Scientist: The target is a Streptomyces protein containing a tetracyclin repressor-like C-terminal domain, with this sequence: MLESGDGTTYPEPGTDPRAVITAFLRSLRHGLDNPATASALMALAAQADRDPGAAHALAKISEDRHHALNRLLEPSGTQISADDFAQLVGPVMFRRFLDRRPVTDATIDTVVTHWLTSTRQPDGLPS

The starting design is a 64-residue minibinder: SPEEEAAAIATGERVIRILQIIAEFRKMSNSEENKKRRKELYEEVVEAMGILLAGEKMNKLAKQ

Predicted complex (target, then binder):
Amino acid sequence: MLESGDGTTYPEPGTDPRAVITAFLRSLRHGLDNPATASALMALAAQADRDPGAAHALAKISEDRHHALNRLLEPSGTQISADDFAQLVGPVMFRRFLDRRPVTDATIDTVVTHWLTSTRQPDGLPS
Amino acid sequence: SPEEEAAAIATGERVIRILQIIAEFRKMSNSEENKKRRKELYEEVVEAMGILLAGEKMNKLAKQ
């Protein structure tokens, strides 16, 4: 069995960026699936325009997640820019909080494939 | 299971603490006298949210 006994796939450092980023986004989905966690994040977000502390905390939370992903990607030699990080997590956030439809494995695969074809596979497509 | 119940309690406590801190932010001015307290509270929110989103192992990795 490639997974833990609870069926959760945890992100691990690796040489295959697709696998690492996919596991990272699945982990983010898992954390956001808990309604209490999601509510706390949105309560913090709701304060950000009026409260510099809340805005700073949100920025640091995002920066920490971005840094962790790049640490996981080190064996692959891949680094993800801040803009690319936003492109990867944005669809998960939009589905969870605005669209309020499931973040499926297909959604995650589409996001990762798009990133790979636009930033890491210049052959055949001039992105 | 006792492990699942403990995890649920810990999650609830972290969420409640984040909401309490947000309420404190709403009461506090941005004045210099509040600067240290705001920093302490911000650091608690970042830590708690990091654990909630991705677990303690991933949260530790974010800080290295």

How does it sit on the target?

Colleague: It uses three helices. In the first, Val15, Ile18 and Ile22 lie along the target's Ala36 to Gln47. In the second, Val45, Val46 and Met49 cover a hydrophobic patch that includes target Leu41, Leu44 and Ile61, while Arg38 forms a salt bridge with target Asp51. The third rests Met58 and Leu61 on target Ala68 and Leu72. All structures and effects here are model predictions, untested by experiment.

Scientist: The first trial changes the binder's Thr11 to Met in helix 1 and Leu52 to Thr in helix 2. Thr11 grazes target Asn34 and Thr37, and Leu52 packs against that same threonine. What happens?

Colleague: The pair is predicted to destabilize the complex greatly, so the starting design stays. Met11 remains peripheral and Thr52 still meets target Thr37. A smaller, polar residue at 52 may bury less hydrophobic surface, but the two effects can't be separated.

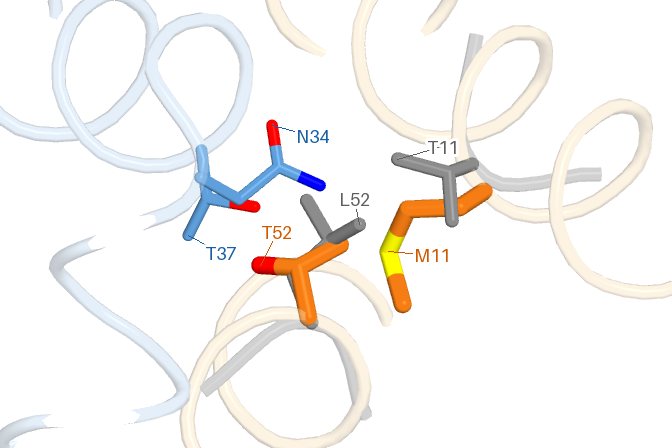
Thr11 to Met and Leu52 to Thr near target Asn34 and Thr37, with old side chains gray, new ones orange and target residues blue. Throughout, dashed lines are the polar contacts of just the one model drawn; a bond that most other predictions lack is treated as absent in the text.

Scientist: What about Ala54 to Gln in helix 2 with Leu61 to Trp in helix 3? Ala54 hardly reaches target Ser27, while Leu61 lies on target Ala68, Arg71 and Leu72.

Colleague: Together they are predicted to stabilize the complex, and both carry forward. Trp61 keeps the same partners. Gln54 packs against target Phe24, Ser27 and Leu28, and hydrogen-bonds to the target's Phe24 backbone, Ser27 and Arg65. Filling that space plausibly helps, though neither substitution is tried alone.

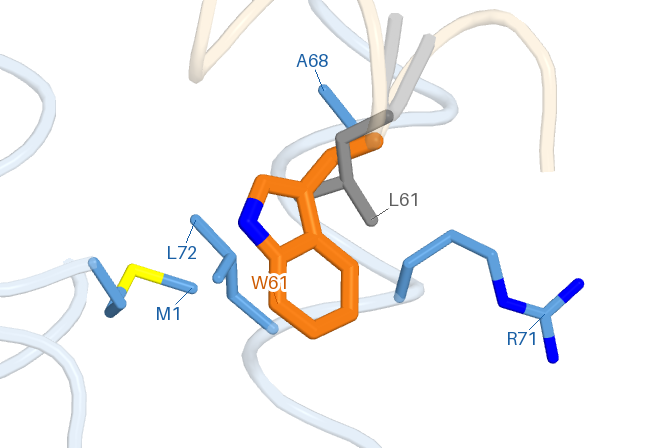
Leu61 to Trp beside target Ala68, Arg71 and Leu72.

Scientist: Next come Ile22 to Leu and Trp61 to Val. Ile22 touches target Ala43, Leu44 and Gln47, and Trp61 covers target Ala68, Arg71 and Leu72.

Colleague: This is predicted to stabilize the complex and becomes the best design so far. Both positions keep their partners, and Leu22 adds a backbone hydrogen bond with target Gln47. Position 61 apparently needs no large ring, but either substitution could supply the gain.

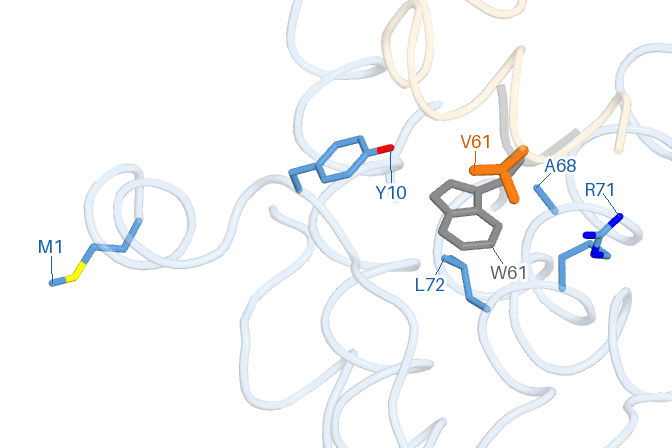
Trp61 to Val with target Tyr10, Ala68, Arg71 and Leu72.

Scientist: And Gln54 to Phe alone? The glutamine both packs and hydrogen-bonds among target Phe24, Ser27, Leu28 and Arg65.

Colleague: A large destabilization is predicted, so glutamine stays. The ring packs against target Phe24, Leu28 and Arg65, with a backbone hydrogen bond to Ser27, but the bonds to Phe24 and Arg65 disappear. A rigid ring probably fits this partly polar site poorly.

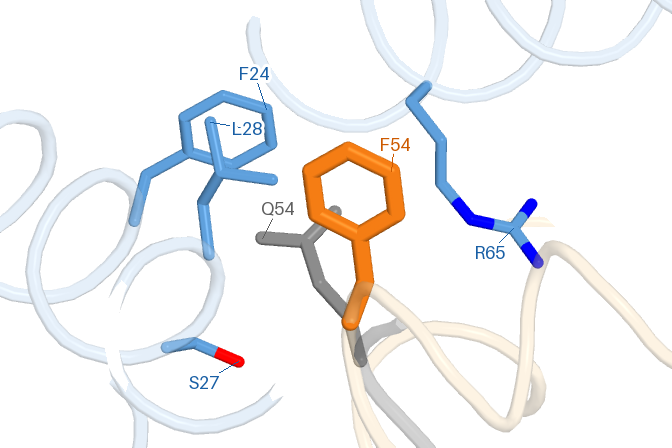
Gln54 to Phe among target Phe24, Ser27, Leu28 and Arg65.

Scientist: Suppose the substitutions are Tyr42 to Ile in helix 2 and Lys57 to Glu in helix 3. Tyr42 rests on target His56 and Ala57, and Lys57 on target Tyr10.

Colleague: Predicted stability is about the same, and neither is kept. Ile42 holds those contacts and adds target Lys60, Glu57 has no consistent partner, and the binder's Arg38 loses its salt bridge. New packing elsewhere may offset the losses.

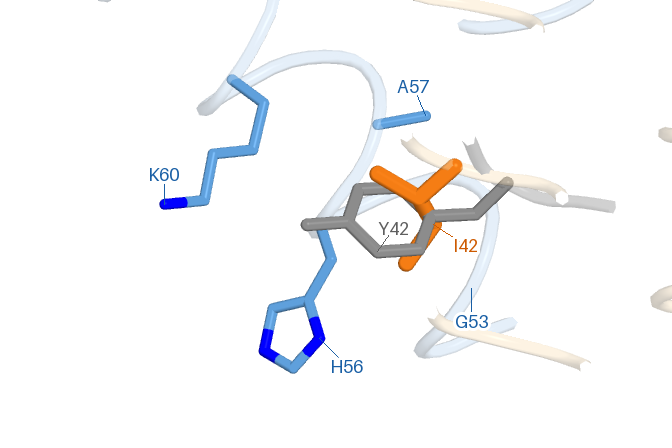
Tyr42 to Ile near target His56, Ala57 and Lys60.

Scientist: How does Ala62 to Ser fare? That helix 3 alanine sits against target Asp64.

Colleague: It is predicted to destabilize the complex and is dropped. Serine gains a hydrogen bond to target Asp64 and packing with Ala68, so the contacts don't readily explain it. Perhaps the bond fails to repay the cost of stripping water from the hydroxyl.

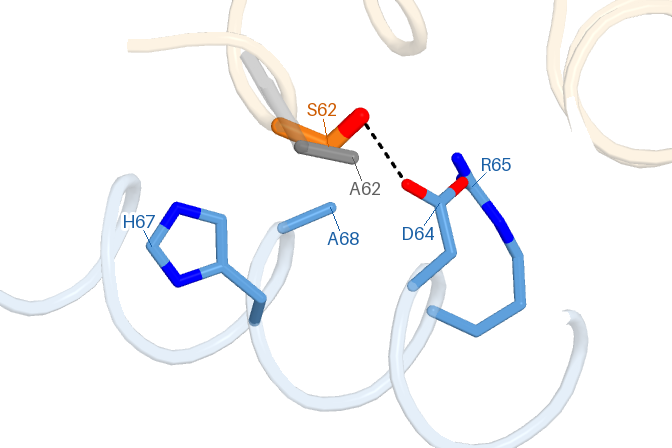
Ala62 to Ser beside target Asp64 and Ala68.

Scientist: Then there is Leu22 to Pro with Asn59 to Asp. Leu22 contacts target Ala43, Leu44 and Gln47, and Asn59, in helix 3, hydrogen-bonds to target Arg65.

Colleague: These are predicted to destabilize the complex severely, and both are discarded. Pro22 touches only target Gln47, and Asp59 scarcely meets target Arg65 despite their opposite charges. Proline lacks the backbone amide hydrogen and may distort helix 1, although the lost bond at 59 could also matter.

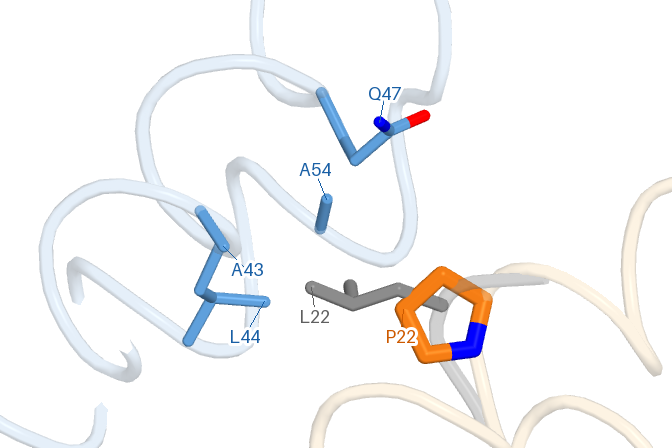
Leu22 to Pro facing target Ala43, Leu44 and Gln47.

Scientist: What does Gln54 to Asp do? Glutamine spans the site from target Phe24, Ser27 and Leu28 to Arg65.

Colleague: The complex is predicted to be strongly destabilized, so Gln54 remains. Aspartate retains just a hydrogen bond to target Ser27. It seems too short to fill the site, and its charge may be costly to bury.

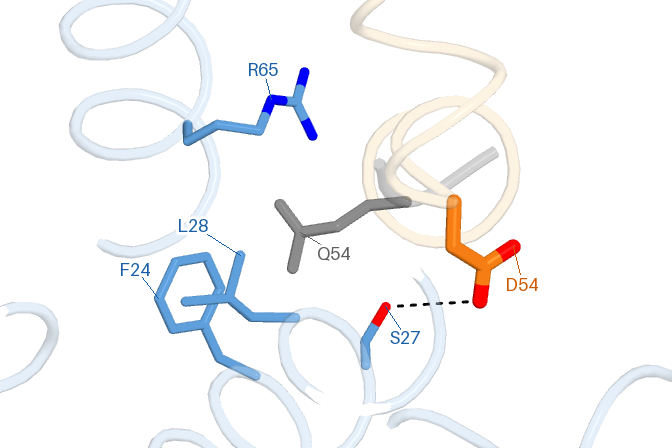
Gln54 to Asp with target Phe24, Ser27, Leu28 and Arg65.

Scientist: And Leu22 to Phe, where leucine lies against target Ala43, Leu44 and Gln47?

Colleague: That is predicted to destabilize the complex, and leucine stays. Phe22 still meets target Ala43 and Leu44, but both it and the binder's Arg26 lose hold of target Gln47. The ring may be too bulky to let the helix settle.

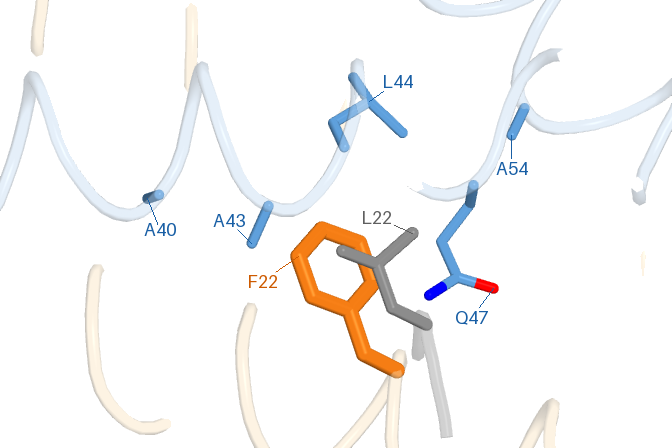
Leu22 to Phe near target Ala43, Leu44 and Gln47.

Scientist: One turn along helix 1 is Phe25 to Val. The phenylalanine covers target Asp51, Gly53 and Ala54.

Colleague: This substitution is predicted to stabilize the complex and joins the best design so far. Val25 only brushes target Gln47 and Asp51, but the binder's Tyr42 leaves target His56 and hydrogen-bonds to both of them. Removing one ring probably makes room for its neighbor to sit better.

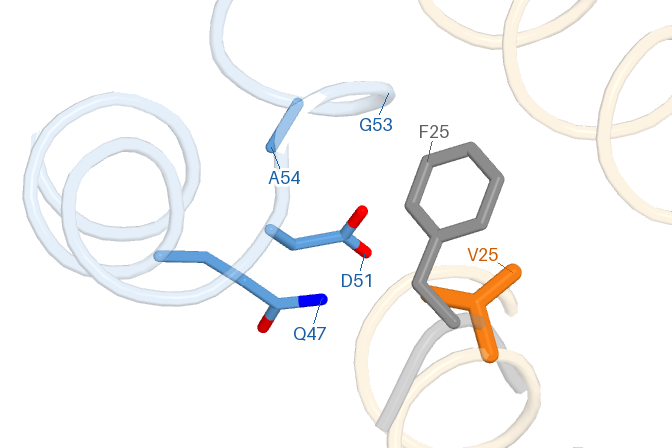
Phe25 to Val beside target Gln47, Asp51, Gly53 and Ala54.

Scientist: What of Glu4 to Asp with Leu52 to Phe? Glu4, early in helix 1, skims target Leu2, and Leu52 leans on target Thr37.

Colleague: They are predicted to destabilize the complex sharply and are left behind. Asp4 lies near the like-charged target Glu3. Phe52 keeps target Thr37, but the binder's Val45 loses target Leu44. Charge repulsion, added bulk or both could be responsible.

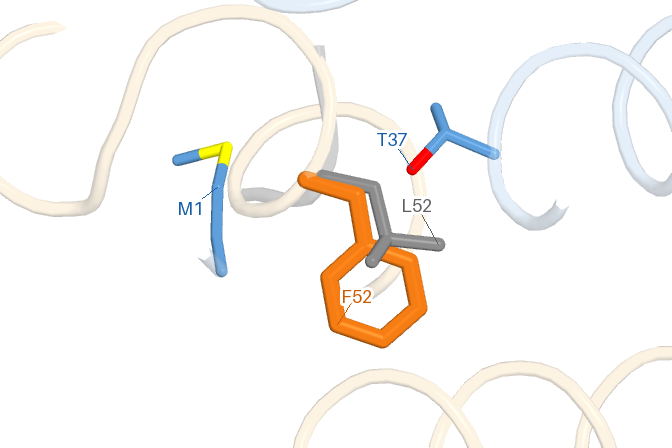
Leu52 to Phe with target Met1 and Thr37.

Scientist: Another trial pairs Arg38 to Tyr with Val46 to Tyr, both in helix 2. Arg38 has its salt bridge to target Asp51, and Val46 sits among target Ala57, Lys60 and Ile61.

Colleague: The prediction is a much less stable complex, so neither carries forward. Tyr38 trades the salt bridge for hydrogen bonds to target Asp51 and the Gly53 backbone. Tyr46 loses target Ala57 and bonds to Asp64. Helix 1 contacts also rearrange, suggesting that the rings shift how the binder sits.

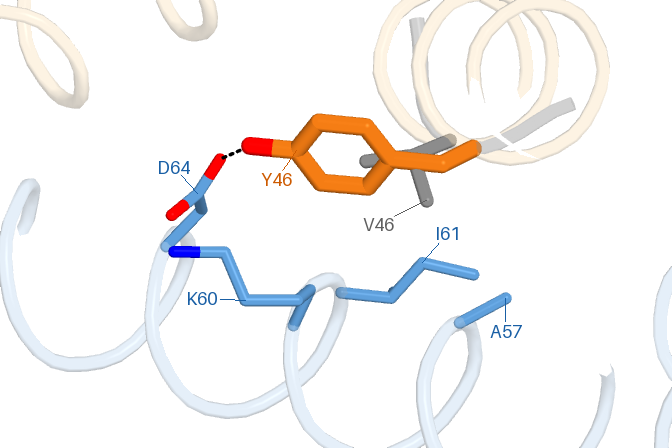
Val46 to Tyr among target Ala57, Lys60, Ile61 and Asp64.

Scientist: How about Gln54 to Met with Met58 to Tyr? Gln54 hydrogen-bonds to target Phe24 and Arg65, and Met58 touches target Pro11, Ala68 and Leu72.

Colleague: Stability is predicted to be essentially unchanged, and the pair isn't adopted. Met54 packs against target Phe24, Ser27, Leu28 and Arg65 without hydrogen bonds, while Tyr58 meets target Phe24, Ser27 and Leu72. Length and flexibility may thus matter more at 54 than the bonds do, unless the tyrosine is compensating.

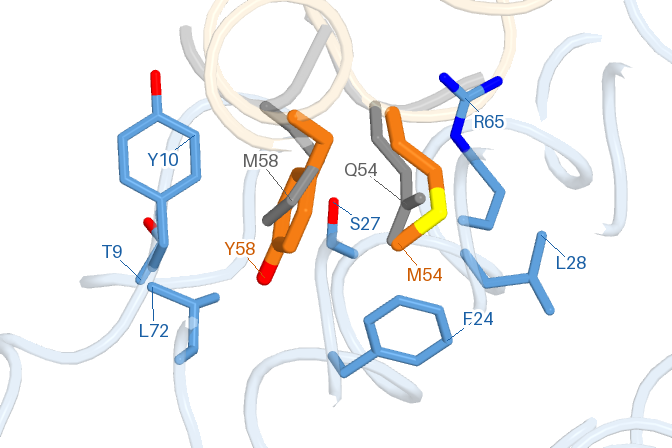
Gln54 to Met and Met58 to Tyr near target Phe24, Ser27, Leu28, Arg65 and Leu72.

Scientist: What happens with Thr11 to Leu alone? The threonine is just within reach of target Asn34 and Thr37.

Colleague: It is predicted to be neutral, so threonine stays. Leu11 packs against target Asn34, apparently to little benefit. That tolerance hints that Leu52 to Thr caused the first trial's loss, although position 11 held methionine there.

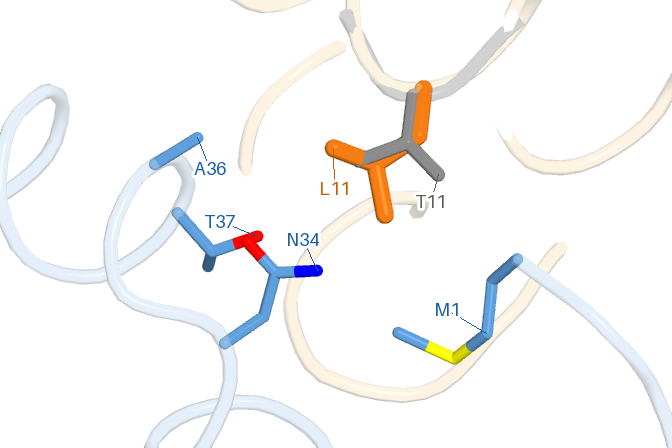
Thr11 to Leu beside target Asn34, Ala36 and Thr37.

Scientist: Consider Leu22 to Ile with Arg26 to Lys in helix 1. Both old residues pack and hydrogen-bond with target Gln47, and Arg26 lies near the like-charged target Arg50.

Colleague: Predicted stability holds about level, and the best design so far stands. Ile22 keeps target Ala43 and Leu44, and Lys26 touches target Gln47, but both hydrogen bonds go. Less repulsion from target Arg50 may balance that.

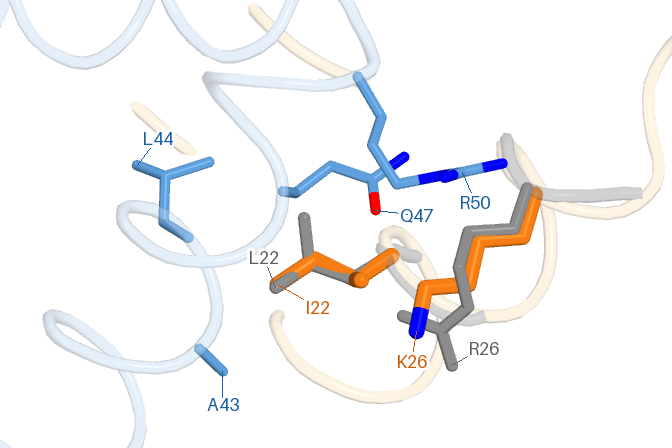
Leu22 to Ile and Arg26 to Lys with target Ala43, Leu44, Gln47 and Arg50.

Scientist: And Ile18 to Val with Lys27 to Ala, in the same helix? Ile18 rests on target Ala40, while Lys27 has no lasting contact with the target.

Colleague: The pair is predicted to neither stabilize nor destabilize the complex, and isn't kept. Val18 only grazes target Ala40, and Ala27 stays uninvolved. The contact from position 18 seems to contribute little.

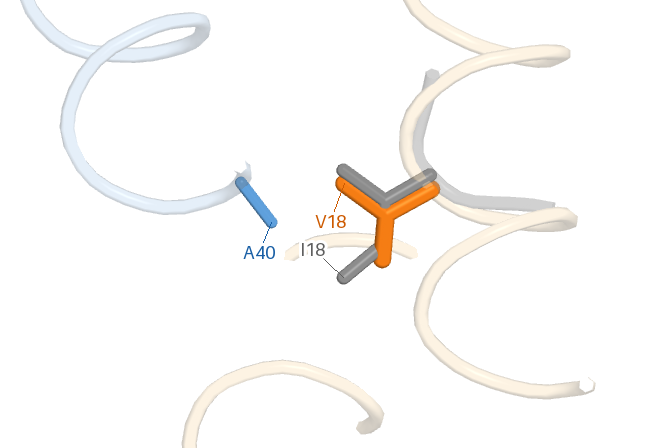
Ile18 to Val opposite target Ala40.

Scientist: What about Leu53 to Phe with Gln54 to Asn in helix 2? Leu53 touches target Leu32, and Gln54 reaches target Phe24, Ser27, Leu28 and Arg65.

Colleague: They are predicted to destabilize the complex greatly, so both are dropped. Phe53 spreads across target Leu28, Leu32, Leu41, Ile61 and Arg65, while Asn54 holds only that arginine. The shorter reach at 54 echoes aspartate and may explain the loss, though the ring could also crowd the interface.

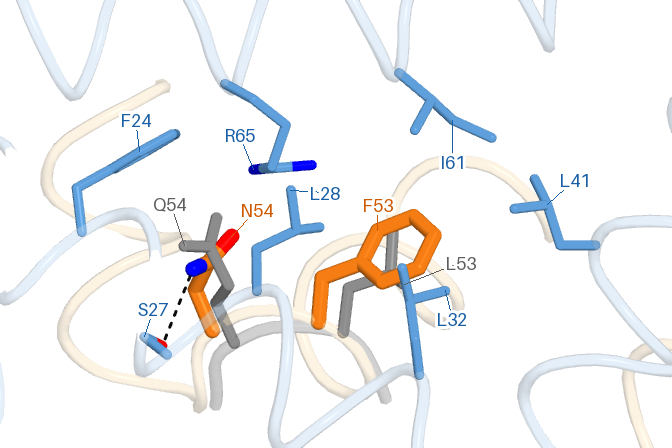
Leu53 to Phe and Gln54 to Asn among target Phe24, Leu28, Leu32, Leu41, Ile61 and Arg65.

Scientist: Now take Tyr42 to Asn with Leu53 to His. Tyr42 hydrogen-bonds to target Gln47 and Asp51 and lies over the target's Gly53, Ala54 and Ala57. Leu53 meets target Leu32.

Colleague: A large destabilization is predicted, and neither is retained. This variant can't be placed reliably on the target, so its contacts are unknown. Losing the tyrosine's reach or putting a polar ring beside a leucine might each hurt.

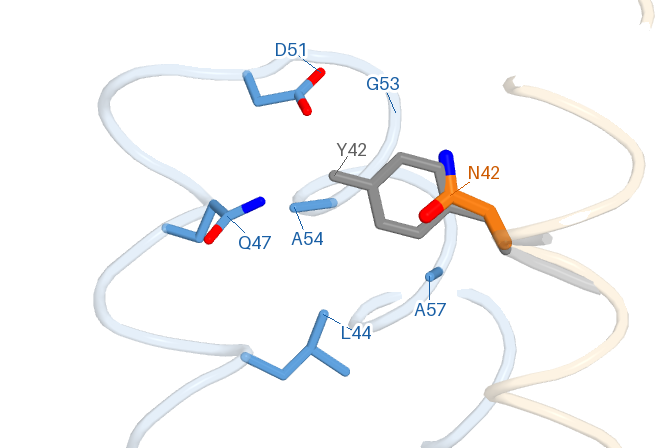
Tyr42 to Asn, laid onto the earlier design's pose, near target Gln47, Asp51, Gly53, Ala54 and Ala57.

Scientist: Which design comes out best overall?

Colleague: The one carrying Ile22 to Leu, Phe25 to Val, Ala54 to Gln and Leu61 to Val. It is predicted to form a far more stable complex than the starting design, with a confidently modelled interface. Its sequence is: SPEEEAAAIATGERVIRILQILAEVRKMSNSEENKKRRKELYEEVVEAMGILLQGEKMNKVAKQ

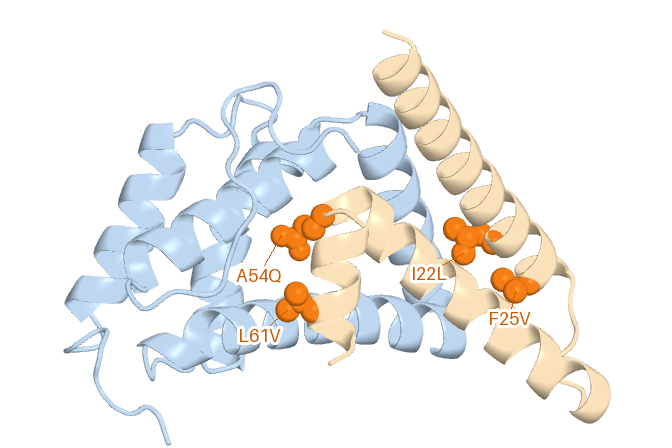
The whole final complex, with the target pale blue, the binder pale orange and side chains that differ from the start as orange spheres.

Scientist: So what does this target want from a binder?

Colleague: The predictions favor a core of modestly sized nonpolar side chains. The binder's Val15, Leu22, Val45, Val46 and Met49 cover the surface around target Ala40, Leu44 and Ile61. Leu52 and Leu53 meet target Thr37 and Leu32, and Met58 and Val61 cover target Ala68 and Leu72.

At binder position 54 they favor a long, flexible side chain that reaches target Phe24, Leu28 and Arg65, either glutamine or possibly methionine. They also favor a small residue at 25, which seems to let Tyr42 bond to target Gln47 and Asp51. The binder's Arg26, Arg38, Asn59 and Gln64 add polar contacts whose individual worth is unsettled, while positions 11, 18 and 27 look tolerant.

They disfavor phenylalanine at 22 or 54, short polar residues at 54, and serine at 62. Proline at 22, tyrosines at 38 and 46, and replacements for Leu52 or Leu53 also look risky, though only from paired substitutions. On this surface, predicted stability seems to depend more on side chains fitting their space than on adding contacts.